# Substitutions in an antibody Fv directed at a DUF5329 domain-containing protein

The target, a DUF5329 domain-containing protein from Pseudomonadota: MKRLALVVLWFAASALAGPAPPPVVAREVAQLFTALEQSGCDFQRNGSWHTAAEASAHLRRKYDYLLKKGLVTSSERFIQLAASRSSLSGQPYHVRCGDAAPVESSTWFGRRLVEIRARAGALAH

The starting Fv: VH: QVQLVQSGAEVKKPGASVKVSCKASGYTFTGYLMHWVRQAPGQGLEWMGRIEPDDGETKYAPRLQDRVTMTRDTSTSTVYMELSSLRSEDTAVYYCARDAAKAEPTDFYWGQGTTVTVSS VL: DVVMTQSPLSLPVTLGQPASISCKSSQSLLYSDGNDDLNWFQQRPGQSPRRLIYEASNRDSGVPDRFSGSGSGTDFTLKISRVEAEDVGVYYCMQDLVIQMTFGQGTRLEIK

Co-folded model of the target and the binder:
Amino acid sequence: MKRLALVVLWFAASALAGPAPPPVVAREVAQLFTALEQSGCDFQRNGSWHTAAEASAHLRRKYDYLLKKGLVTSSERFIQLAASRSSLSGQPYHVRCGDAAPVESSTWFGRRLVEIRARAGALAH
Amino acid sequence: QVQLVQSGAEVKKPGASVKVSCKASGYTFTGYLMHWVRQAPGQGLEWMGRIEPDDGETKYAPRLQDRVTMTRDTSTSTVYMELSSLRSEDTAVYYCARDAAKAEPTDFYWGQGTTVTVSS
Amino acid sequence: DVVMTQSPLSLPVTLGQPASISCKSSQSLLYSDGNDDLNWFQQRPGQSPRRLIYEASNRDSGVPDRFSGSGSGTDFTLKISRVEAEDVGVYYCMQDLVIQMTFGQGTRLEIK
């Protein structure tokens, strides 16, 4: 009841402002979060390394902000605006998995997006 | 040391247009939304719209959308607000205001304001 | 439009005494992330506005701890525990739940 009422009220609020992303974008971003949370990688921002869980929490705050401002128009824009570089320092974020050399976060998430889309295409058959 | 430096005061006649500039420095220009807010003499604050400076996408207050245009020049880190078909009720101080960083809680900053006077 | 209503509109206060400003919104400002999208701004005489509080209760950097925000949903309060001379100005609440941001009418704080 309350969740159905919230969905109804949310549609009315969407008529006023409408910040919801396209359904395919919402699904792809959710799968990017899953990939991040299951990666076992460390994530660098502003000179410090963070666990996947800490990085996920930070990225969810960014996602919520971008949704509210109507800025999540594609999964690529989400990666660019939220996961690529610090707005504070301008420095790119990095990802380090096991003993591998670090890569830029934008590259890491871009590769995950390609994989996500490939699986979606395979399932359509 | 974030700075938002706006262009100087303007005096306009009814029916004219005005274009106010806001030059940003001290931060990553494309990392933050830029708003325009105006304040009529002795009145409160009215949001006019905002621009996303990376791709130039805009949203305007419905009451103004037929008369306002916001643009930016990333090479000079400058945003512009143009208001056309000016009326006496458009007499106000016009502020640019930088929102918090996209997805990071940071301070909100305001330009010094630009006085636009519309009189016959 | 989300209508923001402040009271009082004029607030004379004795130096060193507390001040309290009410803000009511025409709809809930609670977002799906569990935060209320309510902000407080200060505008000192002849100056641009400055944000004091975001998400109803979080102080911006450099804001003295004598300023505090509280409330949720539609009812919000800004408190100044001990008013100082530099606190003179106009205080605005603002919602940024939706893209069209709206402000309260302002509360003029004066030292009497």

Heavy- and light-chain residues carry the prefixes H: and L:, target residues carry none, and numbering is sequential along each chain. All structures and effects on binding were computed predictions, not measurements.

The site centred on a helical stretch bearing Y65, K68 and K69. In the starting design, K69 formed salt bridges with H:D99 and L:D96, and its backbone hydrogen-bonded to H:R50. K68 paired with L:D37, while R77 met three acidic residues of CDR-H2. Each mutant was compared with its parent, the best design at that point.

## A to L at position H:103, Q to F at L:27, Y to D at L:31

These substitutions were expected to reduce affinity and were discarded. In the parent, H:A103 (CDR-H3) lay against K62 and L:Y31 (CDR-L1) against D64 and K68, while L:Q27 made no stable contact. The mutant could not be placed reliably, so repulsion between the new aspartate and D64 remained conjecture.

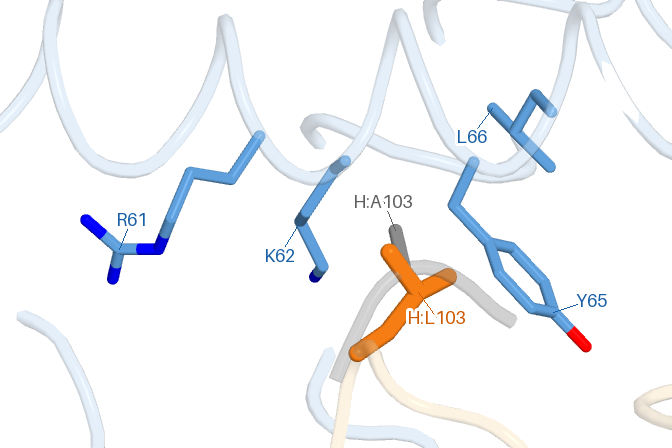
A to L at position H:103, with the old side chain gray, the new one orange, and target R61, K62, Y65 and L66 blue. Dashes in these pictures mark polar contacts in a single prediction; the text counts only contacts that most of the models share.

## R to G at position H:50, D to S at L:96

A large reduction in affinity was expected, and the parent was kept. No dependable pose emerged, but both original side chains had held K69, suggesting that this lysine was an anchor.

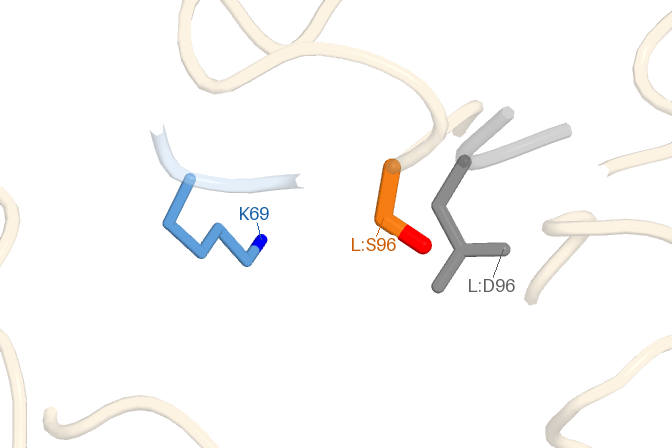
D to S at position L:96, beside K69.

## Y to F at position L:31, S to G at L:32, V to Q at L:98

Expected to enhance affinity, this mutant became the parent. L:F31 preserved the ring's contacts with D64 and K68 and added L67. Position L:32 remained unengaged, and L:98 (CDR-L3) lost A17. In the shifted pose, L:D33 and L:E55 formed salt bridges with K68, a plausible benefit not attributable to any one substitution.

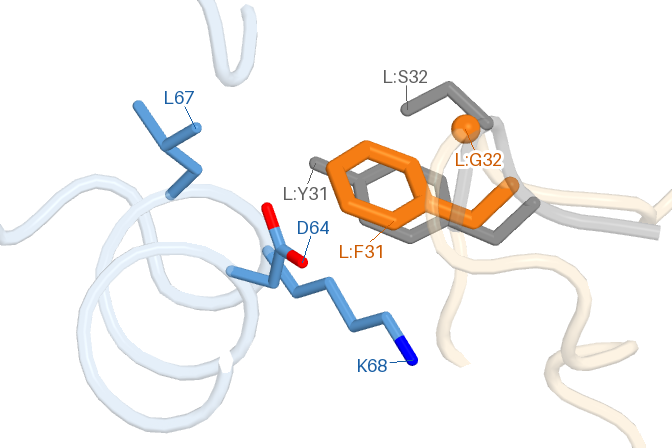
Y to F at position L:31 and S to G at L:32, with D64, L67 and K68.

## G to S at position H:31, G to S at L:34

Expected affinity was essentially unchanged, so the parent stayed. Neither glycine had steadily contacted the target, and of the serines only L:S34 grazed D64. New packing of L:I99 against K69 may have offset the loss of salt bridges to K68.

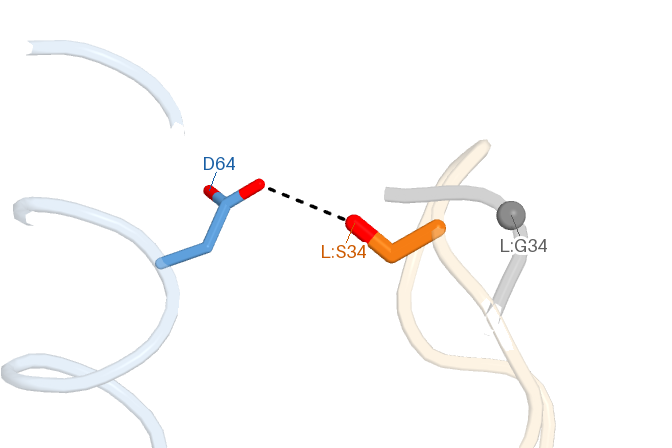
G to S at position L:34, near D64.

## K to Y at position H:102, M to Y at L:101

This pair was expected to reduce affinity sharply and was dropped. H:K102 had touched L71, close to the like-charged R77, whereas the tyrosine lay against Y65, L66 and L71. L:Y101, unlike the methionine, reached and hydrogen-bonded to K69. The pose shifted, and H:P105 and L:E55 lost Y65, but the contacts did not clearly explain so large a decline.

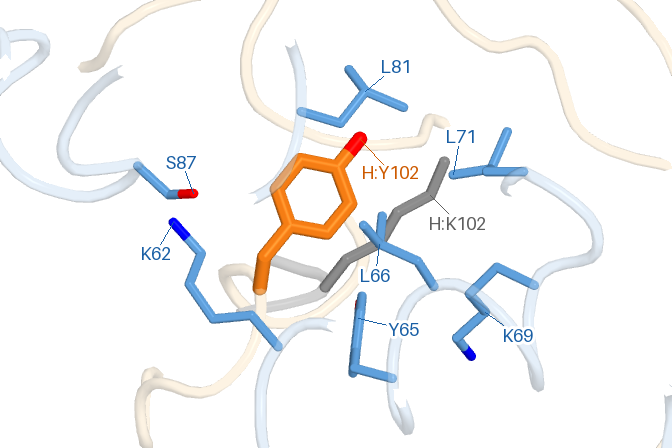
K to Y at position H:102, among residues including Y65, L66 and L71.

## T to I at position H:28, E to F at H:52, K to Y at H:102

Together these were expected to enhance affinity, and all were carried forward. As the pose shifted, H:I28 (CDR-H1) gained contact with S89, and H:F52 (CDR-H2) traded a salt bridge with R77 for hydrophobic packing against L71 and L81. H:Y102 settled against K62 and Y65, and the positive charge near R77 was gone. Tyrosine was thus acceptable here, hinting that the preceding decline arose from L:Y101 or the different context.

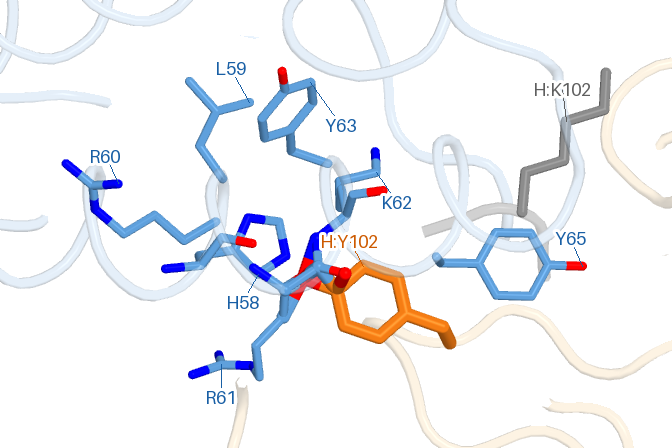
K to Y at position H:102, with the old binder laid onto the new pose near R61, K62 and Y65.

## R to L at position H:50, F to M at L:31

Affinity was expected to fall steeply, and the parent stood. Leucine only brushed K69 and could not supply arginine's hydrogen bond to its backbone. The flexible methionine lost the ring's packing against D64 and K68. Either loss could have contributed.

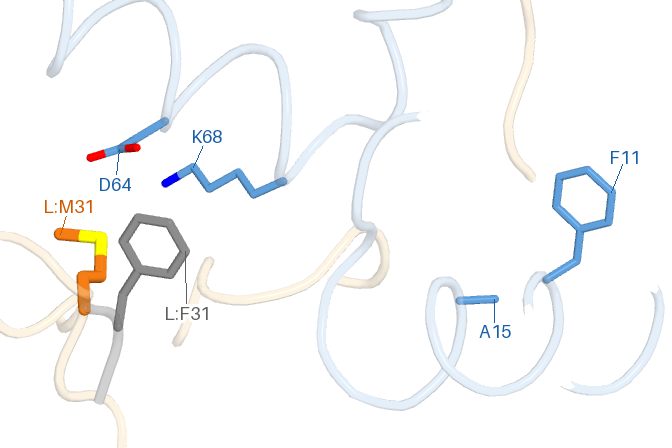
F to M at position L:31, with F11, A15, D64 and K68.

## A to H at position H:100, P to E at H:105

These CDR-H3 substitutions were expected to enhance affinity and defined the new parent. H:H100 kept alanine's backbone hydrogen bond to Y65 and added packing against it, while H:E105 reached L88, where proline had made no lasting contact. H:Y102 and H:A103 released K62, but H:E104 gained a salt bridge to it and a hydrogen bond to Y93. Removing proline may have let the loop adjust.

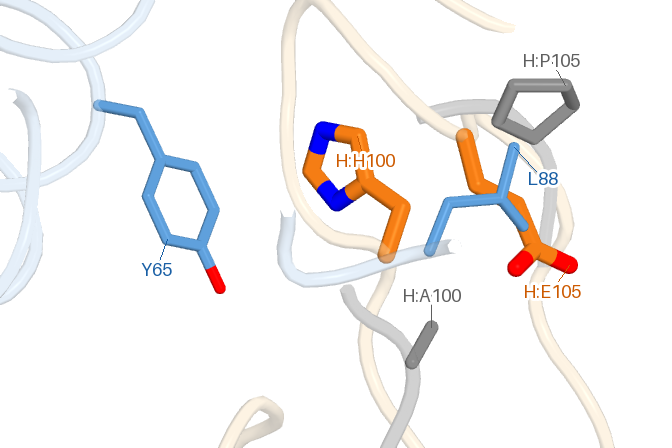
A to H at position H:100 and P to E at H:105, with Y65 and L88.

## D to W at position H:99, E to D at H:104, I to Y at L:99

The mutant was expected to have greatly reduced affinity and was set aside. Tryptophan forfeited the K69 salt bridge. In a shifted pose, the shorter H:D104 bonded to H58 instead of K62, S86 and Y93. L:Y99 lost G18, kept K69 and added a backbone hydrogen bond with K68, apparently insufficient compensation.

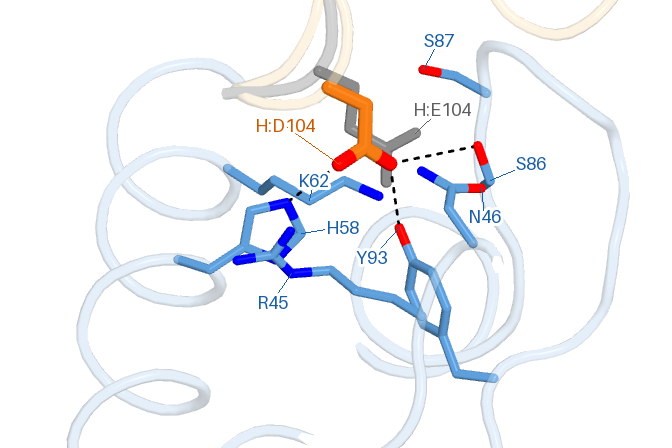
E to D at position H:104, with residues including H58, K62, S86 and Y93.

## D to K at position H:99, E to Q at H:105, F to E at L:31

A severe reduction in affinity was expected, leaving the parent in place. The original residues had contacted K69, L88 and the D64/K68 pair, respectively. No reliable pose was obtained, though lysine near K69 and glutamate near D64 could both have been repelled.

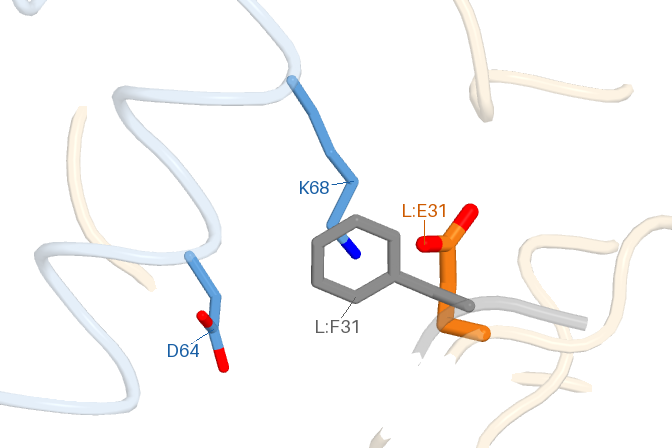
F to E at position L:31, with the mutant laid onto the parent's pose beside D64 and K68.

## I to E at position H:28, Y to F at H:32, E to V at H:104

This combination, expected to reduce affinity, was not retained. H:E28 lost S89, and H:F32 lacked the hydroxyl that had bonded to the S87 backbone. Valine abandoned glutamate's polar contacts with K62, S86 and Y93. The pose moved and H:Y102 gained H58 and K62, seemingly without making up the difference.

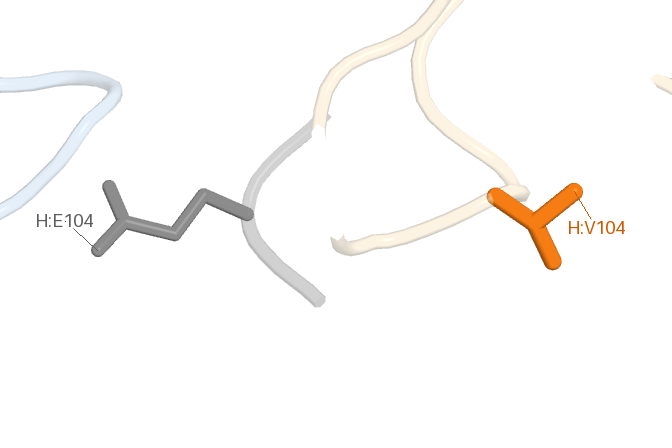
E to V at position H:104, with the old binder laid onto the new pose and no target residue near enough to draw.

## R to I at position H:50, H to Y at H:100, D to N at L:96

Expected affinity dropped markedly, and the parent was kept. H:Y100 preserved the Y65 contacts and bonded to K68, while L:N96 turned glancing contacts with K68 and K69 into hydrogen bonds. However, H:I50 lost the bond to the K69 backbone and L:D37 its packing against K68, which may have outweighed those gains.

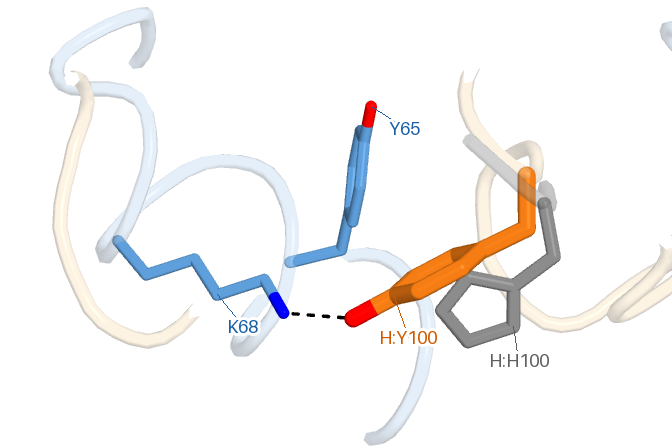
H to Y at position H:100, with Y65 and K68.

## E to F at position H:105, D to Q at L:96

The pair was expected to reduce affinity and was not adopted. Although hydrophobic, phenylalanine did not keep glutamate's contact with L88. L:Q96 merely grazed K69, as aspartate had, but lacked a charge to complement the nearby lysines. Both changes may have mattered.

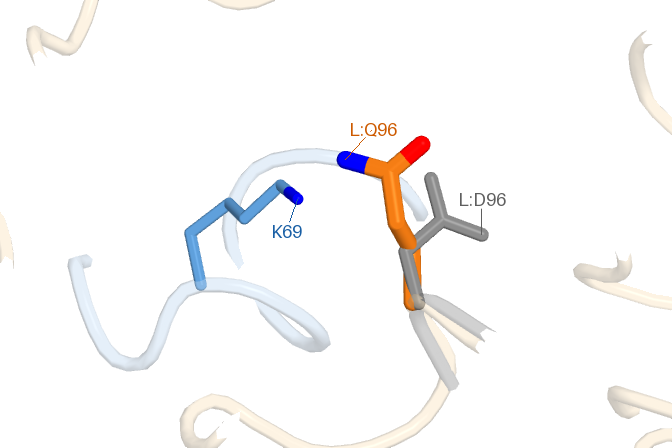
D to Q at position L:96, beside K69.

## L to F at position H:33, D to T at H:54, D to K at L:96

These substitutions were expected to reduce affinity greatly and were discarded. H:L33 had nestled against K69 and L71, H:D54 had paired with R77, and L:D96 had bordered K68 and K69. Without a trustworthy pose, crowding, a lost salt bridge and charge repulsion were only possible explanations.

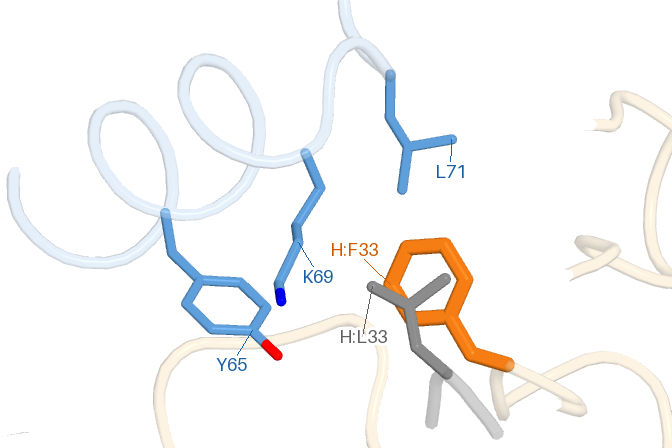
L to F at position H:33, with Y65, K69 and L71.

## The resulting design and the site's preferences

The best design was the mutant that introduced H:H100 and H:E105: VH: QVQLVQSGAEVKKPGASVKVSCKASGYIFTGYLMHWVRQAPGQGLEWMGRIFPDDGETKYAPRLQDRVTMTRDTSTSTVYMELSSLRSEDTAVYYCARDHAYAEETDFYWGQGTTVTVSS VL: DVVMTQSPLSLPVTLGQPASISCKSSQSLLFGDGNDDLNWFQQRPGQSPRRLIYEASNRDSGVPDRFSGSGSGTDFTLKISRVEAEDVGVYYCMQDLQIQMTFGQGTRLEIK

It also inherited H:I28, H:F52, H:Y102, L:F31, L:G32 and L:Q98. Its interface was confidently modelled, and the combined substitutions were expected to enhance affinity greatly over the start.

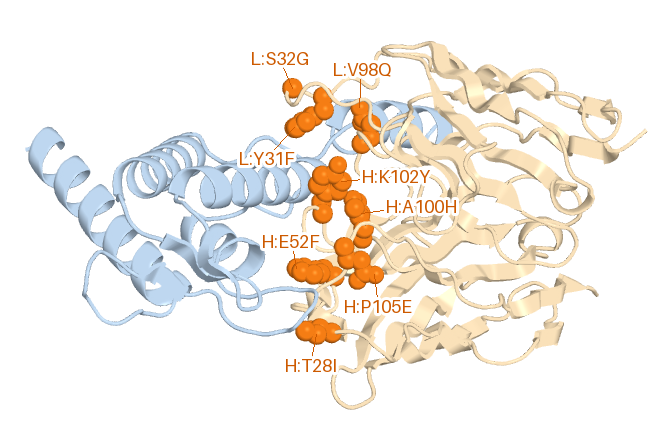
The final complex, with the target pale blue, the binder pale orange and substituted side chains as orange spheres.

Because substitutions always came in groups, preferences at single positions remained inferences. The predictions favored acidic partners for the target's basic residues: H:D99 for K69, L:D37 for K68, H:D54 and H:D55 for R77, and the longer H:E104 for K62. They also favored hydrogen bonds to the target backbone from H:R50 and H:Y32. Around these polar contacts they preferred aromatic rings, at L:31 against D64 and K68, at H:52 against L71 and L81, and at H:100 and H:102 against Y65. They disfavored every mutant that replaced H:R50, H:D99, H:E104 or L:D96, or removed the ring at L:31, even when new contacts formed elsewhere.